Shaping a minibinder against a Pseudoalteromonas antitoxin domain protein

The target is an antitoxin Xre/MbcA/ParS-like toxin-binding domain-containing protein from Pseudoalteromonas, and the chain used here may be just one domain of it.

Target sequence: MHTDSDSISFTSTGFKTACNILSLWECSSEQAQRILKLSKTSYHKFNAAPETVKLNNEQLERISCLLNIHHALRCMFSNPENVRKFMKMKNHNDFFAGRSPLEVIEHGEFLELNEVAKRIDALQNNL

Starting minibinder, 91 residues: MKTVEELLEEAFAELANALLNYDEEEEGESYKEFFKRKAKEFIERAEKILENDGNEKLKELLKKVKELIDNPPKLMLAIAKFGAEVEKAAQ

The target's site is mostly helical. One side runs from loop residues I8 and S9 into a helix bearing F10, T11, T13, G14 and T17. The other includes S64, L67, H70, H71, R74 and C75, with D121 and Q124 nearby. The binder faces it with helices 1, 2 and 4 and a loop.

Each round makes one mutation in the parent sequence, meaning the best design so far. All the structures and binding changes here are computed predictions, not laboratory observations.

Is F12L an upgrade over the starting design? No, it is predicted to be a large downgrade. F12, on binder helix 1, rests against the target's F10 and T13. With leucine there, the binder cannot be placed reliably, so we have no new contacts to read. A smaller, branched side chain may be a poor substitute for the flat ring. We keep F12.

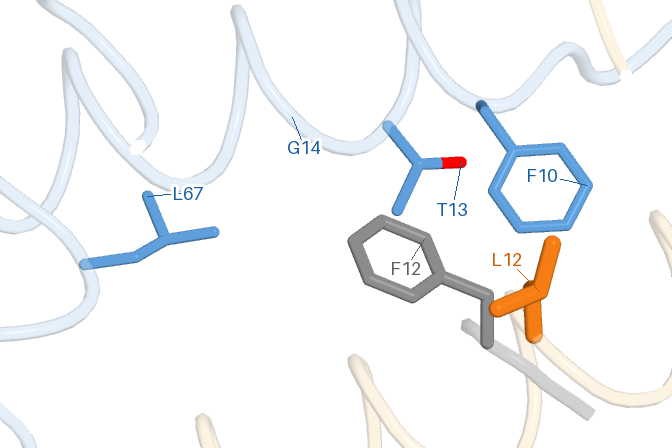
F12L laid onto the earlier design's pose, with the old side chain gray, the new one orange, and target F10, T13, G14 and L67 blue. Only one of the repeated predictions is pictured each time, with dashes for its possible hydrogen bonds; the text follows the consensus of the predictions, so the two can differ.

Should we expect Y31S to boost binding? Yes, a large boost is predicted. On binder helix 2, tyrosine hydrogen-bonds to target H71 and lies against H71, R74 and C75. Serine still touches C75 and bonds to the backbone of R74, while binder E9 and L19 gain hydrogen bonds to target T13 and H70, respectively. Perhaps the bulky ring keeps the surfaces from settling together. Y31S enters the parent sequence.

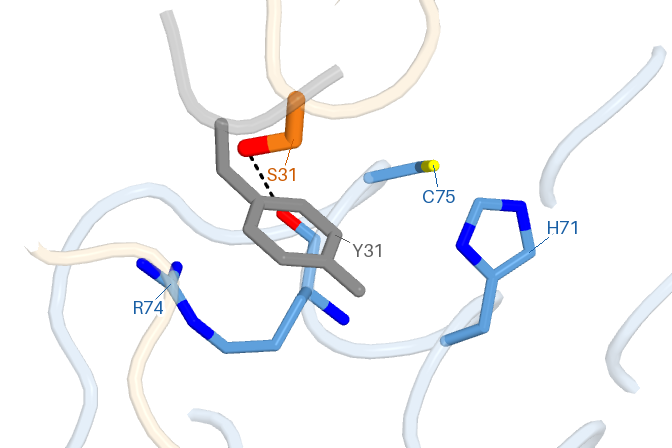
Y31S beside target H71, R74 and C75.

After E9K, does binding go down? Yes, in the prediction it falls sharply. Both side chains reach from binder helix 1 to target I8 and S9, but only glutamate hydrogen-bonds to T13. Lysine reverses the charge and cannot accept that bond, which plausibly explains the loss. E9 stays.

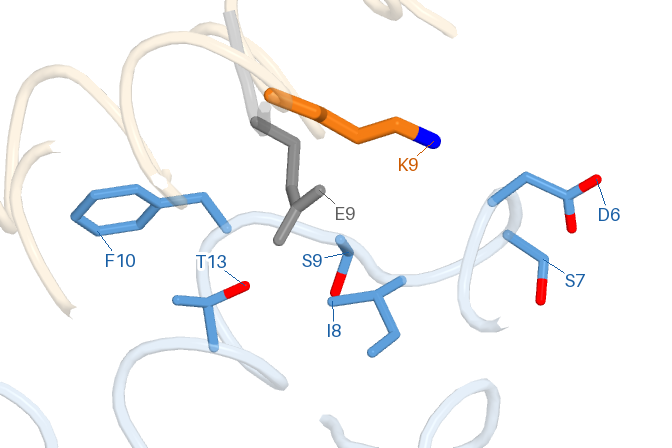
E9K with target D6, S7, I8, S9, F10 and T13.

Does the F82Q variant bind less or more avidly than the parent sequence? Much less avidly, as modelled. F82, on binder helix 4, leans on target F10, whereas glutamine finds no lasting partner on the target. The binder shifts, losing the bond from its E9 to target T13 and the salt bridge from its E25 to target R74. The ring seems to help seat the whole binder, and we retain it.

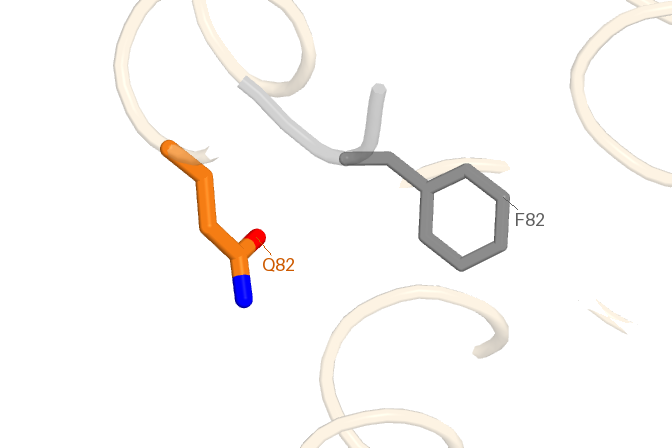
F82Q with the old binder laid onto the new pose and no target residue close enough to draw.

Is E87D an upgrade over the parent sequence? Yes, it is a predicted upgrade. Glutamate, on binder helix 4, touches target S9 and T11 and hydrogen-bonds to T11. Aspartate bonds to S9 and T11 and also to the backbone of F10 and T11. The charge is the same, but the shorter side chain appears to place it better at the start of the target helix, where backbone NH groups are free. E87D is carried forward.

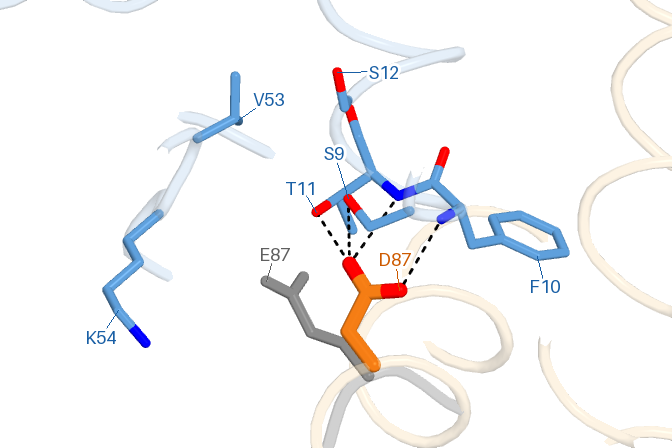
E87D among target S9, F10, T11, S12, V53 and K54.

Should we expect a boost from S31Q? No, expect essentially no change. In the current parent sequence, the binder's serine touches target C75. Glutamine keeps that contact and adds packing and a hydrogen bond with R74, to no evident benefit. This suggests that the earlier gain comes from removing tyrosine more than from anything special about serine. S31 remains.

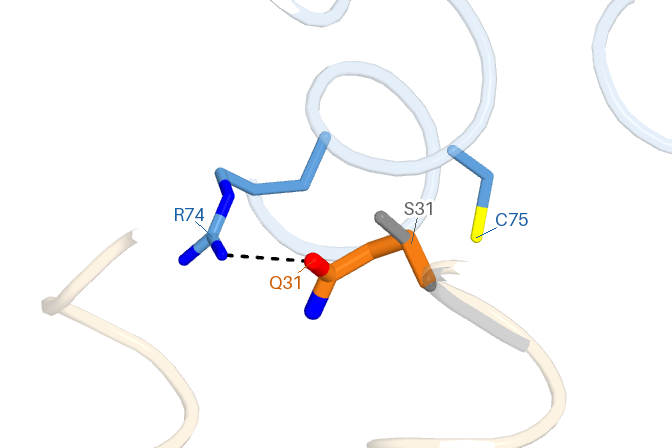
S31Q next to target R74 and C75.

Does binding drop after K32T? No, it is predicted to stay level. Lysine, on binder helix 2, touches target C75 and Q124 and hydrogen-bonds to Q124, while threonine only grazes them. Those lysine contacts apparently contribute little. With nothing gained, we keep K32.

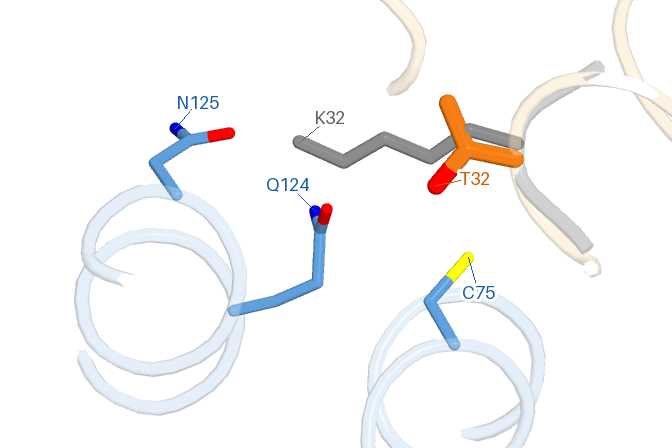
K32T near target C75, Q124 and N125.

Would you say the F12M variant binds less or more avidly? Far less avidly, by the computation. The binder's phenylalanine covers target F10, T13 and G14, and methionine reaches only F10 and T13. Glycine has no side chain, so it leaves a shallow patch that a ring can cover. Since leucine also fares badly, hydrophobicity alone seems insufficient, and F12 stays.

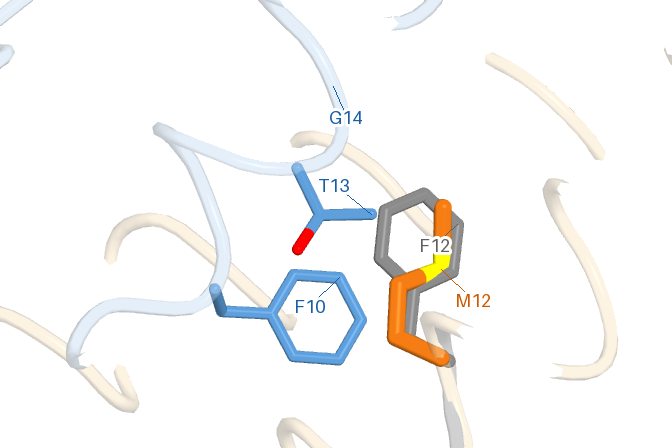
F12M against target F10, T13 and G14.

Is V86Y an upgrade for binding? No, the prediction is a steep downgrade. Valine, on binder helix 4, sits against target F10, and the tyrosine variant yields no trustworthy arrangement of the complex. A large ring may overcrowd the space around F10, though we have no contacts to confirm it. We keep V86.

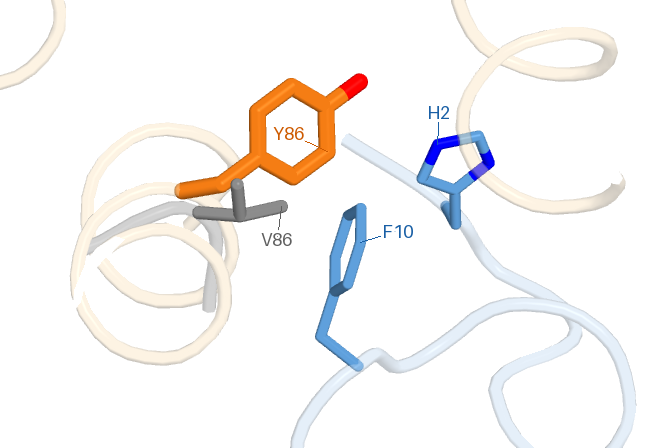
V86Y with target H2 and F10.

Should we expect L8S to strengthen binding? No, expect a large decline. Leucine, on binder helix 1, only brushes target F10, and serine makes similarly faint contact with I8, S9, F10 and T13. However, the neighbouring binder residue E9 loses its packing against I8, S9 and F10. Leucine may therefore matter by holding this part of the helix in place. L8 stays.

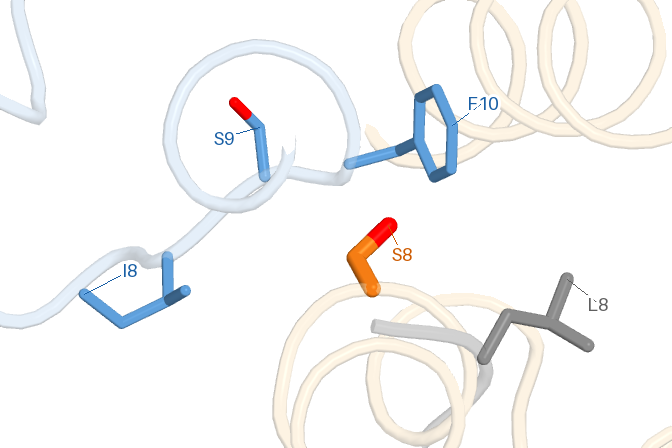
L8S near target I8, S9 and F10.

After L19R, does binding go down? Yes, predicted binding goes down a long way. L19, on binder helix 1, makes a backbone hydrogen bond with target H70, and in the starting design it nestles against L67, H70 and H71. The arginine variant has no dependable placement. A long, charged side chain probably fits poorly in such an enclosed spot, and we retain leucine.

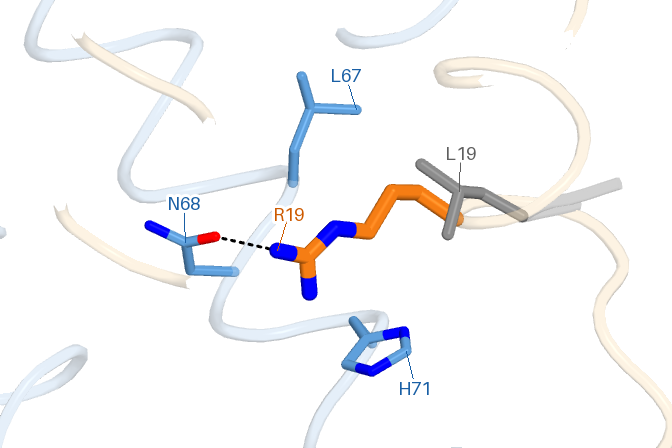
L19R beside target L67, N68 and H71.

Does the P73L variant bind less or more avidly than the parent sequence? About equally avidly, as modelled. Proline, on binder helix 4, touches target D121 and makes a backbone hydrogen bond with N68. Leucine keeps both and adds packing with N68, A117 and K118. Other contacts come and go, and the larger footprint brings no clear advantage. P73 remains.

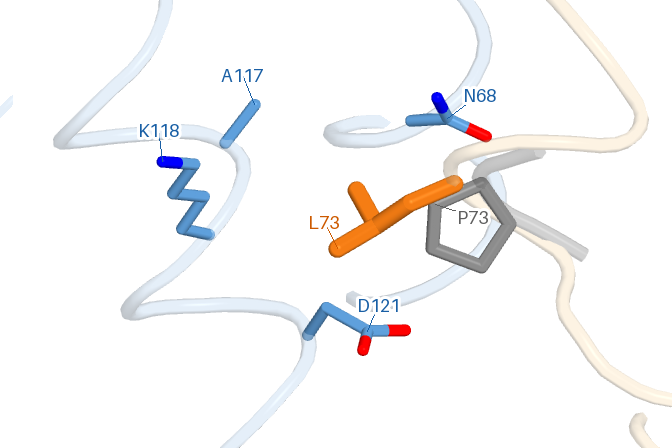
P73L with target N68, A117, K118 and D121.

Is A80L an upgrade over the parent sequence? Yes, it is computed to be an upgrade. Alanine, on binder helix 4, scarcely reaches target L60, while leucine settles against I63 and S64. The longer hydrophobic side chain likely fills space that alanine leaves empty, outweighing some contacts lost elsewhere. A80L joins the parent sequence.

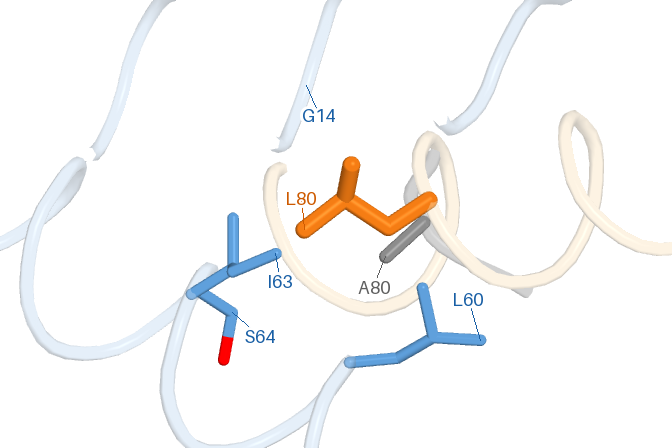
A80L among target G14, L60, I63 and S64.

Should we expect K32R to boost binding? No, expect it to stay about the same. The binder's lysine hydrogen-bonds to target Q124, and arginine does so too while also bonding to that residue's backbone. The extra bond may do little more than replace one with water. We keep K32.

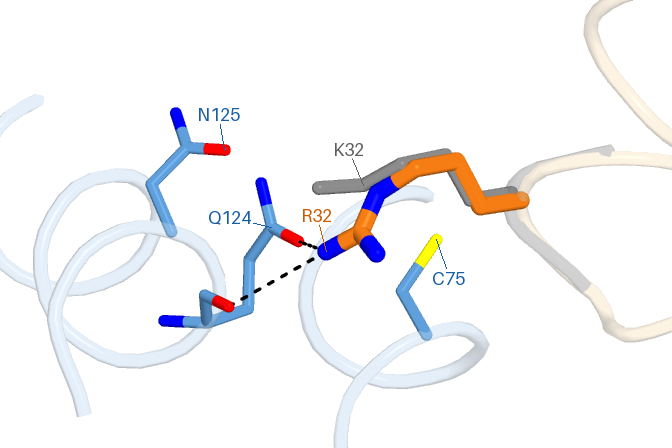
K32R near target C75, Q124 and N125.

With K32E, does binding fall? No, it holds level in the prediction. Glutamate gives up lysine's bond to target Q124 and only skims H71 and C75. Positive, neutral and negative side chains all perform alike here, so this binder position seems to carry little of the interface. The parent sequence is unchanged.

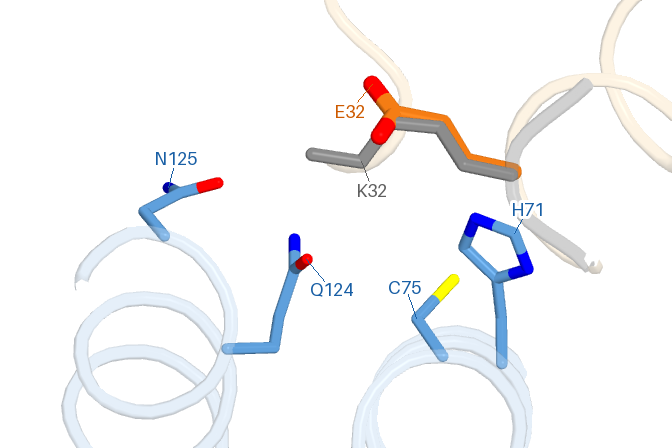
K32E with target H71, C75, Q124 and N125.

Does the L8F variant hold the target less or more avidly? Equally avidly, or nearly so, by prediction. Phenylalanine turns leucine's glancing touch on target F10 into real packing, but binder V86 loses its own contact with F10. Set beside serine, this suggests that position 8 needs hydrophobic bulk without demanding one shape. L8 is retained.

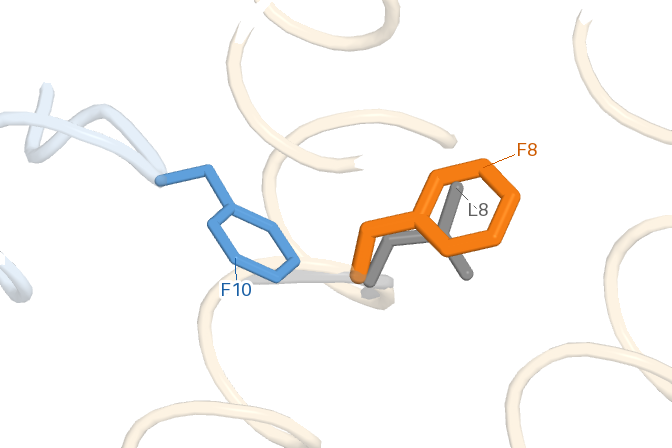
L8F beside target F10.

Is F34L an upgrade for binding? No, it is predicted to be a sideways move. Phenylalanine and leucine, on binder helix 2, both lie at the very limit of contact with target R74. The position appears peripheral enough to accept either, and F34 stays.

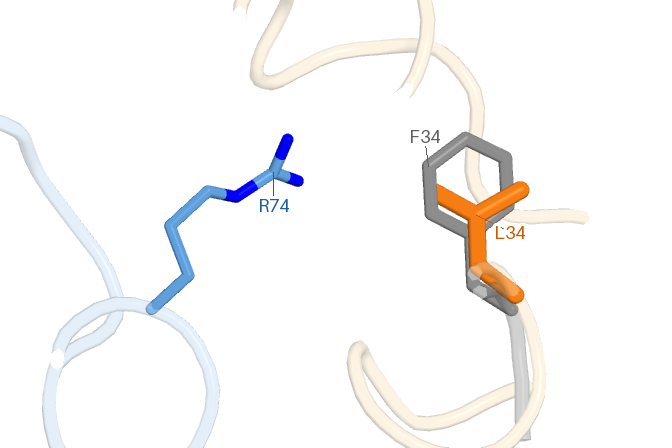
F34L near target R74.

The best design of the series carries Y31S, E87D and A80L. It is predicted to bind far better than the start, and its interface is modelled with confidence.

Final sequence: MKTVEELLEEAFAELANALLNYDEEEEGESSKEFFKRKAKEFIERAEKILENDGNEKLKELLKKVKELIDNPPKLMLAILKFGAEVDKAAQ

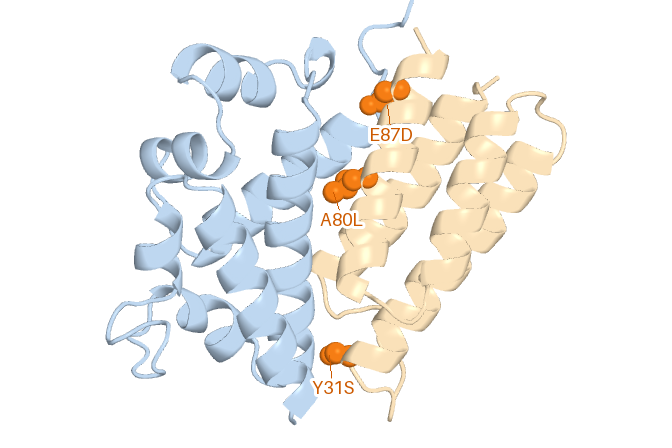
The whole final complex, with the target pale blue, the binder pale orange, and the side chains that differ from the start as orange spheres.

So what does this target want from a binder? The predictions favor a close-fitting hydrophobic cluster around target F10, with aromatic rings at binder positions 12 and 82, a compact valine at 86, and leucine or phenylalanine at 8. They favor acidic side chains at its edge: glutamate at 9 to reach target T13, and aspartate at 87 to meet the backbone of target F10 and T11.

On the other side of the site, they favor leucine at binder position 19 against target L67, H70 and H71, leucine at 80 against target I63 and S64, and serine or glutamine at 31 beside target R74 and C75. Binder positions 32, 34 and 73 tolerate the substitutions tried, and added contacts at 32 and 73 bring no predicted gain. The choices the predictions argue against are tyrosine at 31 or 86, leucine or methionine at 12, polar replacements at 8 or 82, and positive charge at 9 or 19.